The ATP-cone domain of the transcriptional repressor NrdR from Delftia acidovorans posed a problem of mixed chemistry. Its largely helical site set nonpolar side chains among lysines and arginines, so a binder had to cover greasy surface while accommodating the positive charges beside it.

Target sequence: PAIVKKDGRRIEYERAKLLGSFKIALRKRPVSTEQIDAAIERIEERLRNLGEREVLSSRLGEMVMRELKLLDKVGYIRYASVYRSFEDVDD

The starting design, an 82-residue minibinder: MSIEEQLDAYVESLSPELVERILKRIWASPEAMKKLGEVPKGVKNLIDLAAKGSEENEKQIEAAYKVYLELMKETLKEIEAE

Predicted structure:
Amino acid sequence: PAIVKKDGRRIEYERAKLLGSFKIALRKRPVSTEQIDAAIERIEERLRNLGEREVLSSRLGEMVMRELKLLDKVGYIRYASVYRSFEDVDD
Amino acid sequence: MSIEEQLDAYVESLSPELVERILKRIWASPEAMKKLGEVPKGVKNLIDLAAKGSEENEKQIEAAYKVYLELMKETLKEIEAE
């Protein structure tokens, strides 16, 4: 699906970018590559089940935060600190 | 110790339930959210950081971590005073 940013820009979903954000958030954390891959697959399944052509980047960010909360509370806070600080300013 | 390591250690010292209580208060506070919005906007999210990797972007991420660490400590003090 297309990811719609707060400023209205449209980008295609790229698994590699999502993986990169998980790796940065979980840097030096005891979370395996397999756990990260499984979390990404759950996000991709949710995107498919929504069946929407367009998904807000904020909605994808919420899916990422949900998965990080289950994986590692430190990674969750790291992601939230950047996501909430920067993504909320377009209002 | 880096800001990242300080944030990591602080969060590790808290229960998951307390972390959630702290975050809910921060996200409900217009004052706290204003402070978060004042962090320089060189990097919009961790997805963008993965694409760029510049030293300047890392400094901006660390600034966000610093603000969060300070807000979490202040919020915990408020919770403990109740």
């Amino acid at each position: 699906p297309a990811i719609v940013k707060k400023d209205g820009r449209r980008i295609e979903y790229e698994r590699a970018k999502l993986l990169g954000s998980f790796k940065i958030a979980l840097r030096k954390r005891p979370v395996s590559t397999e756990q990260i891959d499984a979390a990404i697959e759950r996000i991709e399944e949710r995107l498919r089940n929504l069946g929407e052509r367009e998904v807000l980047s904020s909605r994808l960010g919420e899916m990422v935060m949900r998965e990080l909360k289950l994986l590692d509370k430190v990674g969750y806070i790291r992601y939230a600190s950047v996501y909430r600080s920067f993504e909320d300013v377009d209002d | 110790m880096s800001i990242e390591e300080q944030l990591d250690a602080y969060v590790e010292s808290l229960s998951p339930e307390l972390v959630e209580r702290i975050l809910k208060r921060i996200w409900a506070s217009p004052e706290a959210m204003k402070k978060l919005g004042e962090v320089p906007k060189g990097v919009k999210n961790l997805i963008d950081l993965a694409a760029k990797g510049s030293e300047e972007n890392e400094k901006q991420i660390e600034a966000a971590y610093k603000v969060y660490l300070e807000l979490m400590k202040e919020t915990l003090k408020e919770i403990e005073a109740e």

All structures and binding outcomes described here were computed predictions, and none was measured. Each trial made substitutions in the working design, the best binder up to that point, and was compared with it.

Trial 1 put phenylalanine in place of Ala50 and leucine in place of Ile61. The old residues, on binder helices 4 and 5, grazed target Ile24 and Val82, respectively. The predicted effect was neutral, and the starting design stayed. Phe50 rested against target Ile24, while Leu61 only brushed target Arg27 and Val82. Binder Trp27, Met33 and Lys41 also gained contacts, yet the extra packing brought no evident advantage.

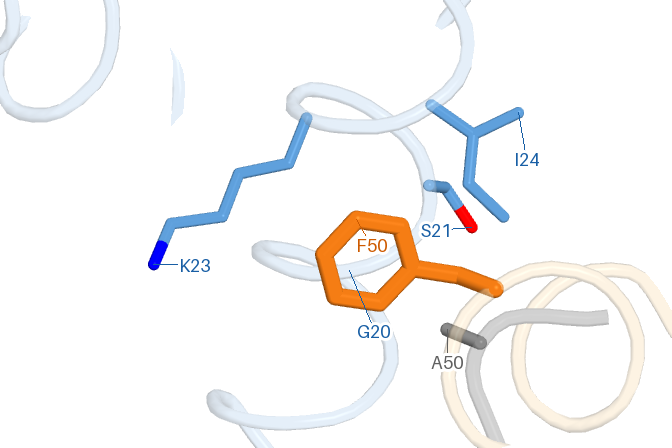
Phenylalanine in place of Ala50 near target Gly20, Ser21, Lys23 and Ile24, with the old side chain gray, the new one orange and target residues blue. The close-ups each come from a single predicted structure, whose polar contacts are dashed; the text follows the consensus of the predictions, so the two can differ.

Trial 2 changed helix 1, with valine in place of Leu7 and tryptophan in place of Glu12. Leu7 had lain against target Ile77, while Glu12 had formed a salt bridge with target Arg29, touched Val74 and sat near the like-charged Asp72. The modelled interface deteriorated sharply, and the pair was dropped. No reliable bound arrangement emerged. Shorter nonpolar reach and a lost charge pair were both plausible causes.

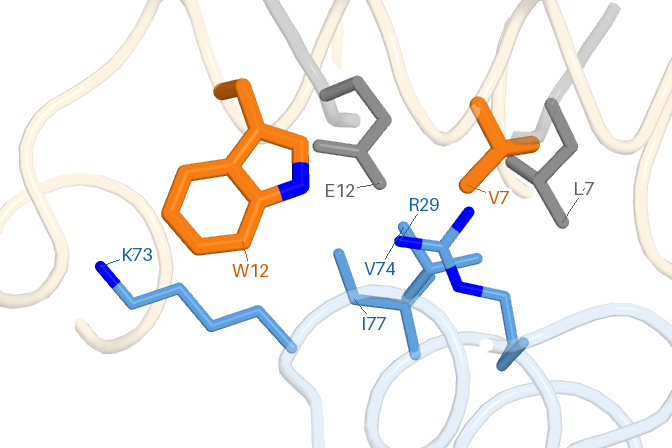
Tryptophan in place of Glu12 and valine in place of Leu7, with target Arg29, Lys73, Val74 and Ile77.

Trial 3 used glutamine in place of Val11 and tyrosine in place of Ala50. Val11, on helix 1, had nestled among target Lys73, Val74 and Ile77, whereas Ala50 had scarcely reached target Ile24. The variant was a much poorer predicted binder and could not be placed with confidence. A polar amide may have suited that nonpolar patch badly, although the tyrosine could also have contributed.

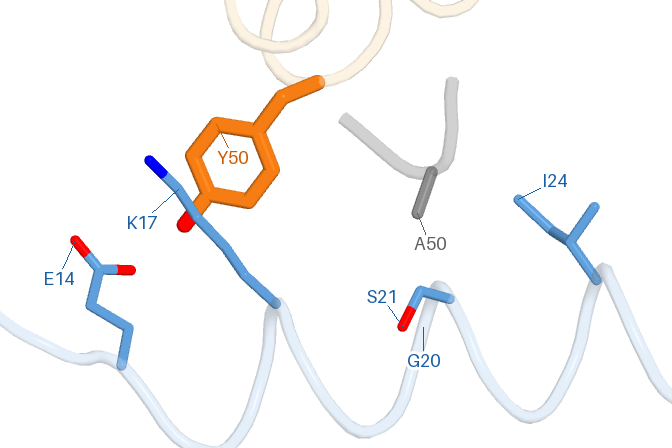
Tyrosine in place of Ala50, laid onto the earlier design's pose, with target Glu14, Lys17, Gly20, Ser21 and Ile24.

Trial 4 introduced methionine in place of Leu7, which had contacted target Ile77, and aspartate in place of Leu46, which had met target Ile24, Ala25 and Val82 from helix 4. The pair was predicted to be harmless but was not kept. Met7 preserved its predecessor's contact, as suited another long nonpolar side chain. Asp46 merely skimmed target Lys5, and new packing between binder Gln60 and target Phe86 may have offset the lost leucine.

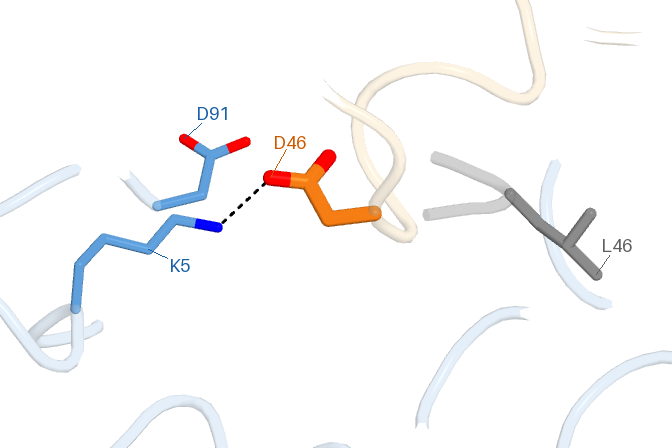
Aspartate in place of Leu46, with the old binder laid onto the new pose, near target Lys5 and Asp91.

Trial 5 placed alanine in place of Leu7, the neighbor of target Ile77, and arginine in place of Leu36, which had lightly touched target Ser85 from helix 3. The predicted effect was negative, and the binding geometry was uncertain. Alanine, like valine, may have been too short to cover target Ile77, but the added positive charge could not be excluded as a cause.

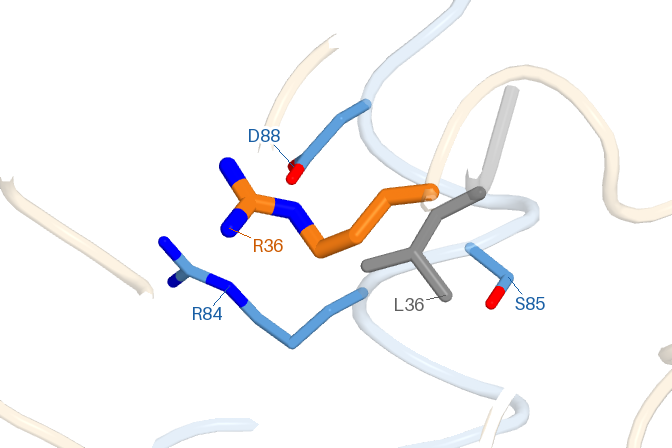
Arginine in place of Leu36, laid onto the earlier design's pose, with target Arg84, Ser85 and Asp88.

Trial 6 combined glutamine in place of Val11 with glutamate in place of Tyr65. The valine had contacted target Lys73, Val74 and Ile77, and the helix 5 tyrosine had leaned on target Arg78. The pair was predicted to destabilize the complex greatly, leaving no dependable pose. Two poor variants now shared Gln11, which cast suspicion on polarity there without isolating it.

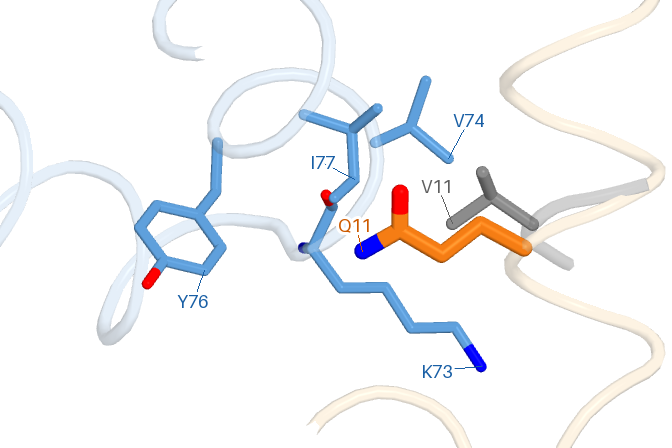
Glutamine in place of Val11, laid onto the earlier design's pose, with target Lys73, Val74, Tyr76 and Ile77.

Trial 7 put valine in place of Leu23 and lysine in place of Leu49. Leu23, on helix 2, had covered target Tyr76 and Ile77, while Leu49, on helix 4, had no lasting target contact. The modelled interface improved greatly, and this became the working design. Val23 retained only target Tyr76, and Lys49 found no steady partner. Elsewhere, binder Val19, Trp27 and Lys44 gained packing against target Tyr76, Met65 and Val89, respectively. The smaller valine may have let helix 2 settle differently, or lysine may have suited an exposed position better than leucine.

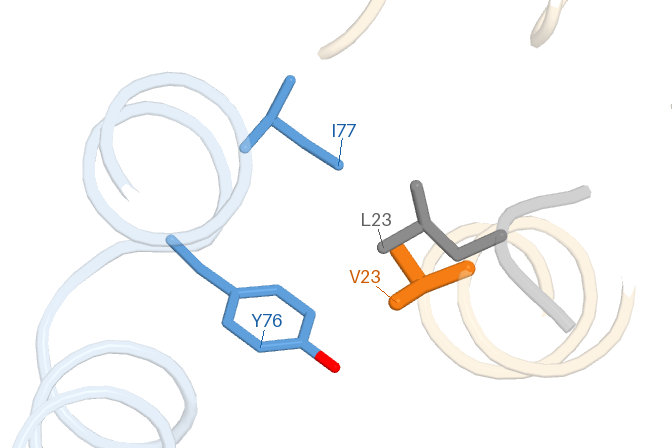
Valine in place of Leu23, with target Tyr76 and Ile77.

Trial 8 tested glutamate in place of Asp8 and lysine in place of Glu12. These helix 1 acids had paired with target Arg78 and Arg29, respectively, and both had touched target Val74. Predicted binding was essentially unchanged, so neither was retained. Lys12 kept a backbone hydrogen bond to target Lys73 but brought positive charge close to target Arg29. Glu8 bridged both arginines and binder Glu4 gained a bridge to target Arg78, perhaps compensating.

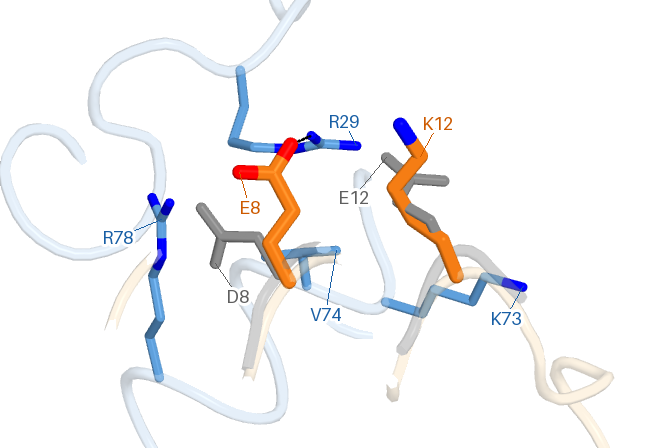
Lysine in place of Glu12 and glutamate in place of Asp8, with target Arg29, Lys73, Val74 and Arg78.

Trial 9 used methionine in place of Leu46 and isoleucine in place of Glu58, on helix 5. In the working design, these had made only glancing contact with target Ile24 and Arg27, respectively. The predicted effect was neutral, and the pair was set aside. Met46 reached target Ile24, Val82 and Phe86, while Ile58 held no steady contact. The contacts did not explain why the added packing went unrewarded.

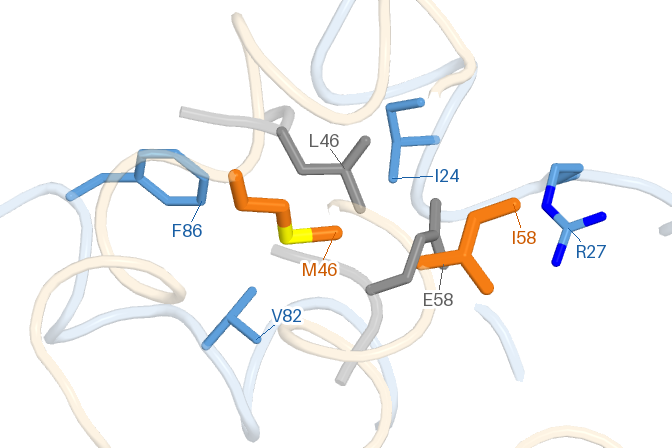
Methionine in place of Leu46 and isoleucine in place of Glu58, with target Ile24, Arg27, Val82 and Phe86.

Trial 10 introduced lysine in place of Glu12 and leucine in place of Lys49. Glu12 had engaged target Arg29, Lys73 and Val74, and Lys49 had lacked a regular partner. The pair was predicted to be very harmful, and no trustworthy pose resulted. Charge reversal beside target Arg29 may have cost more without Glu8, or Lys49 may have mattered indirectly through the binder's own structure.

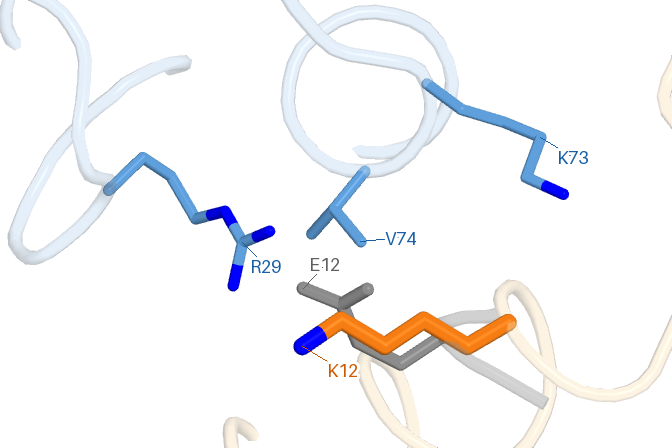
Lysine in place of Glu12, with target Arg29, Lys73 and Val74.

Trial 11 put glutamine in place of Glu4 and methionine in place of Lys41. Glu4, on helix 1, had formed a salt bridge with target Arg27 and rested on target Arg78, while the loop residue Lys41 had no persistent contact. The substitutions were predicted to be harmless, and the working design stood. Gln4 only brushed target Arg78 and Met41 stayed unengaged, suggesting that this salt bridge was dispensable.

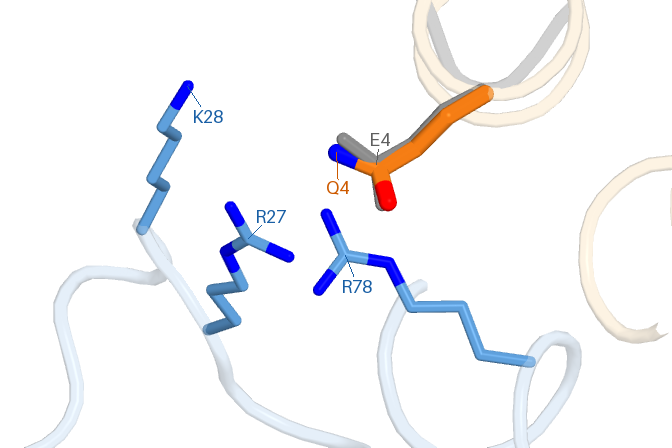
Glutamine in place of Glu4, with target Arg27, Lys28 and Arg78.

Trial 12 paired histidine in place of Val19 with glutamine in place of Glu58. Val19, on helix 2, had pressed against target Tyr76 and Ile77, and Glu58 had grazed target Arg27. This was a far poorer predicted binder, with no well-defined placement. Since position 58 had already lost its charge without evident harm, the likelier cause was the larger, more polar histidine at a nonpolar contact.

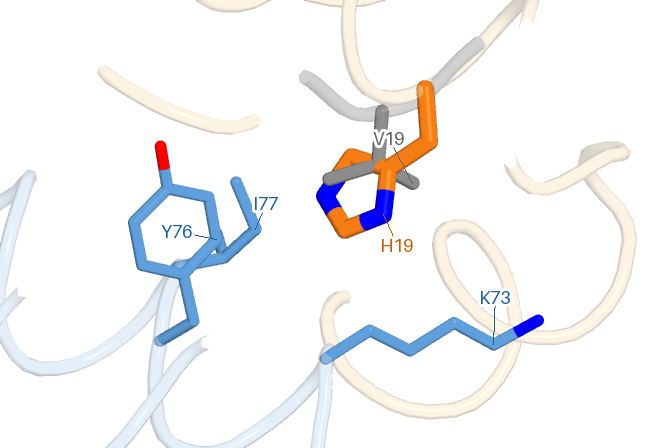
Histidine in place of Val19, laid onto the earlier design's pose, with target Lys73, Tyr76 and Ile77.

Trial 13 altered helix 5, with alanine in place of Asn57 and leucine in place of Ala64. Asn57 had no stable target contact, and Ala64 had just reached target Ser81 and Val82. The predicted effect was positive, and both were carried forward. Leu64 packed against target Val82, Ala57 remained without a partner, and binder Lys44 lost contact with target Val89. Leucine probably filled spare room, though alanine's preference for helices could also have helped.

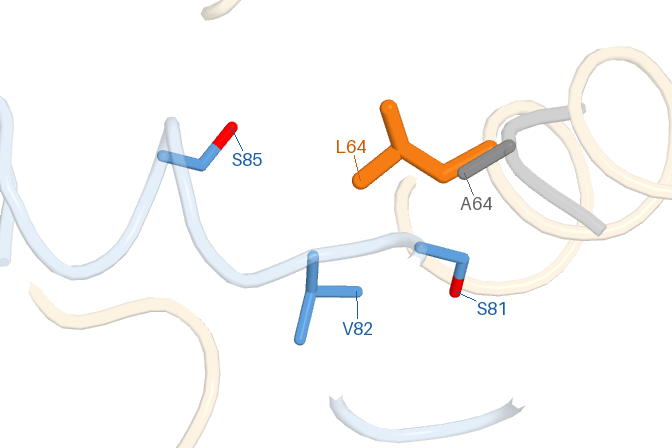
Leucine in place of Ala64, with target Ser81, Val82 and Ser85.

Trial 14 tested tryptophan in place of Asp8 and leucine in place of Val11. Asp8 had paired with target Arg78 and touched target Val74, while Val11 had sat among target Lys73, Val74 and Ile77. The modelled interface deteriorated severely, and the pair was discarded. The new contacts could not be assigned reliably. Two bulkier residues a helical turn apart may have crowded the target, besides removing a salt bridge.

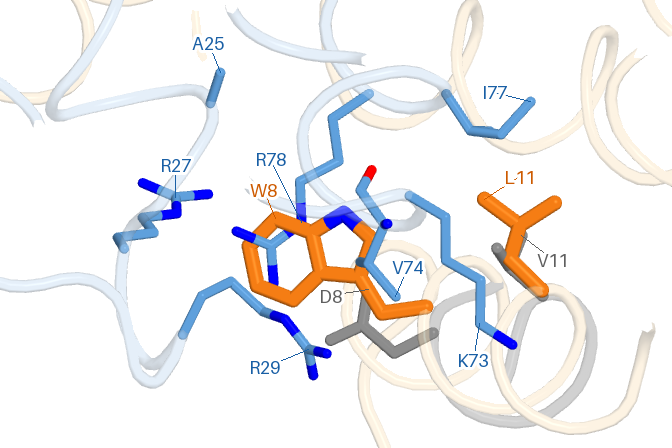
Tryptophan in place of Asp8 and leucine in place of Val11, laid onto the earlier design's pose, with target residues including Arg29, Lys73, Val74, Ile77 and Arg78.

Trial 15 used leucine in place of Ile47 and tyrosine in place of Glu58. Ile47, on helix 4, had contacted target Ser21 and Val82, and Glu58 by now formed a salt bridge with target Arg27. The pair was predicted to stabilize the complex and entered the working design. Leu47 kept both contacts and added target Ile24 and Tyr79. Tyr58 lay against target Arg27 and hydrogen-bonded to it. Leucine's different branching, the aromatic ring's fit along the arginine, or both could have supplied the gain.

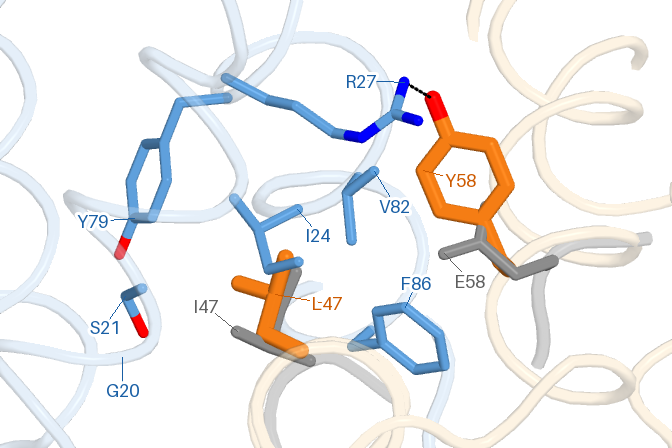
Leucine in place of Ile47 and tyrosine in place of Glu58, with target residues including Ser21, Ile24, Arg27, Tyr79 and Val82.

Trial 16 introduced alanine in place of Val43, a loop residue without consistent target contact, and threonine in place of Leu46, which now rested on target Phe86. Predicted binding held level, and neither was adopted. Ala43 stayed unengaged and Thr46 still met target Phe86, although binder Leu47 lost its packing against target Ser21 and Ile24. Position 46 again appeared permissive.

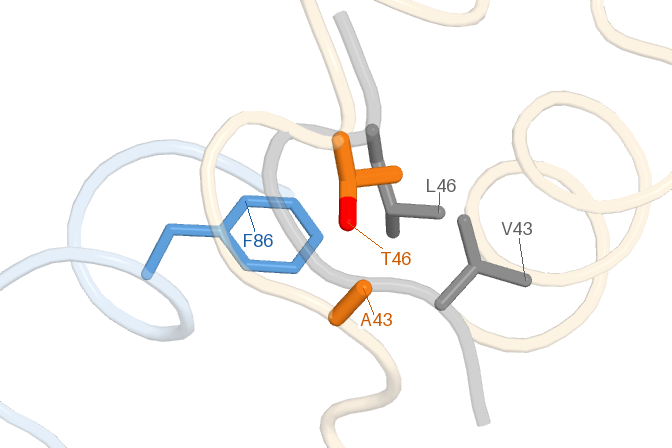
Threonine in place of Leu46 and alanine in place of Val43, with target Phe86.

Trial 17 put valine in place of Lys41 and serine in place of Tyr68. Lys41 had come to touch target Ser85, and Tyr68, on helix 5, had spanned target Ile77, Ala80 and Ser81. The pair was predicted to be harmful and was dropped. Val41 met target Phe86, Ser68 offered only a hydrogen bond to target Ser81, and binder Glu20 lost its packing against target Lys69. A small hydroxyl side chain probably could not replace the ring's broad coverage, though the valine's share remained unresolved.

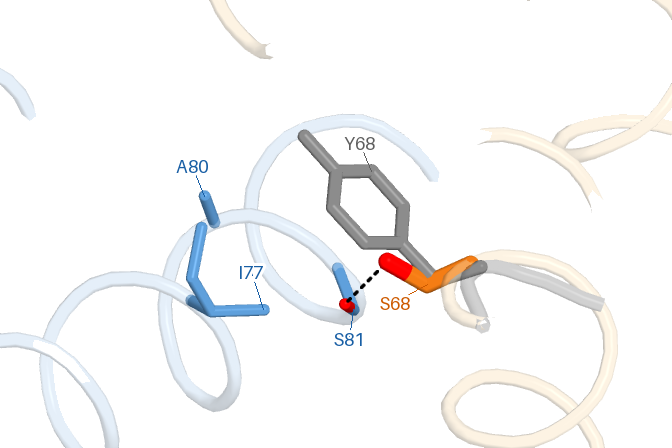
Serine in place of Tyr68, with target Ile77, Ala80 and Ser81.

The best design overall came from trial 15 and was a far better predicted binder than the start. It carried Val23, Leu47, Lys49, Ala57, Tyr58 and Leu64, and its interface was modelled with confidence.

Final sequence: MSIEEQLDAYVESLSPELVERIVKRIWASPEAMKKLGEVPKGVKNLLDKAAKGSEEAYKQIEALYKVYLELMKETLKEIEAE

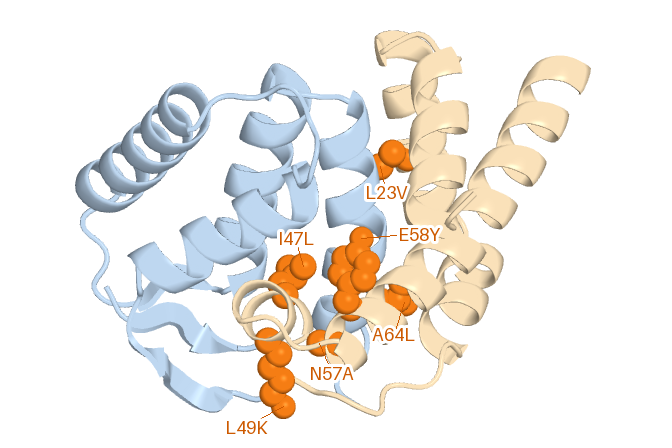
The whole final complex, with the target pale blue, the binder pale orange and side chains that differ from the start as orange spheres.

Taken together, the predictions favored closely fitted nonpolar coverage of target Val74, Tyr76 and Ile77. On the binder, that meant a long aliphatic side chain at position 7, compact valines at 11, 19 and 23, and an aromatic ring at 68. Around target Ile24 and Val82, they favored leucines at binder positions 47 and 64. The basic edge was best met by acids at binder positions 8 and 12, facing target Arg29 and Arg78, and by binder Tyr58 against target Arg27. Lysine at binder position 49 and alanine at 57 accompanied gains without steady target contact, while positions 4, 43 and 46 tolerated change.

Because substitutions came in pairs, each of these preferences remained an inference. The predictions argued against polar or larger residues at binder positions 11 and 19, shortened side chains at 7 and 68, tryptophan at 8 or 12, and an uncompensated positive charge beside target Arg29.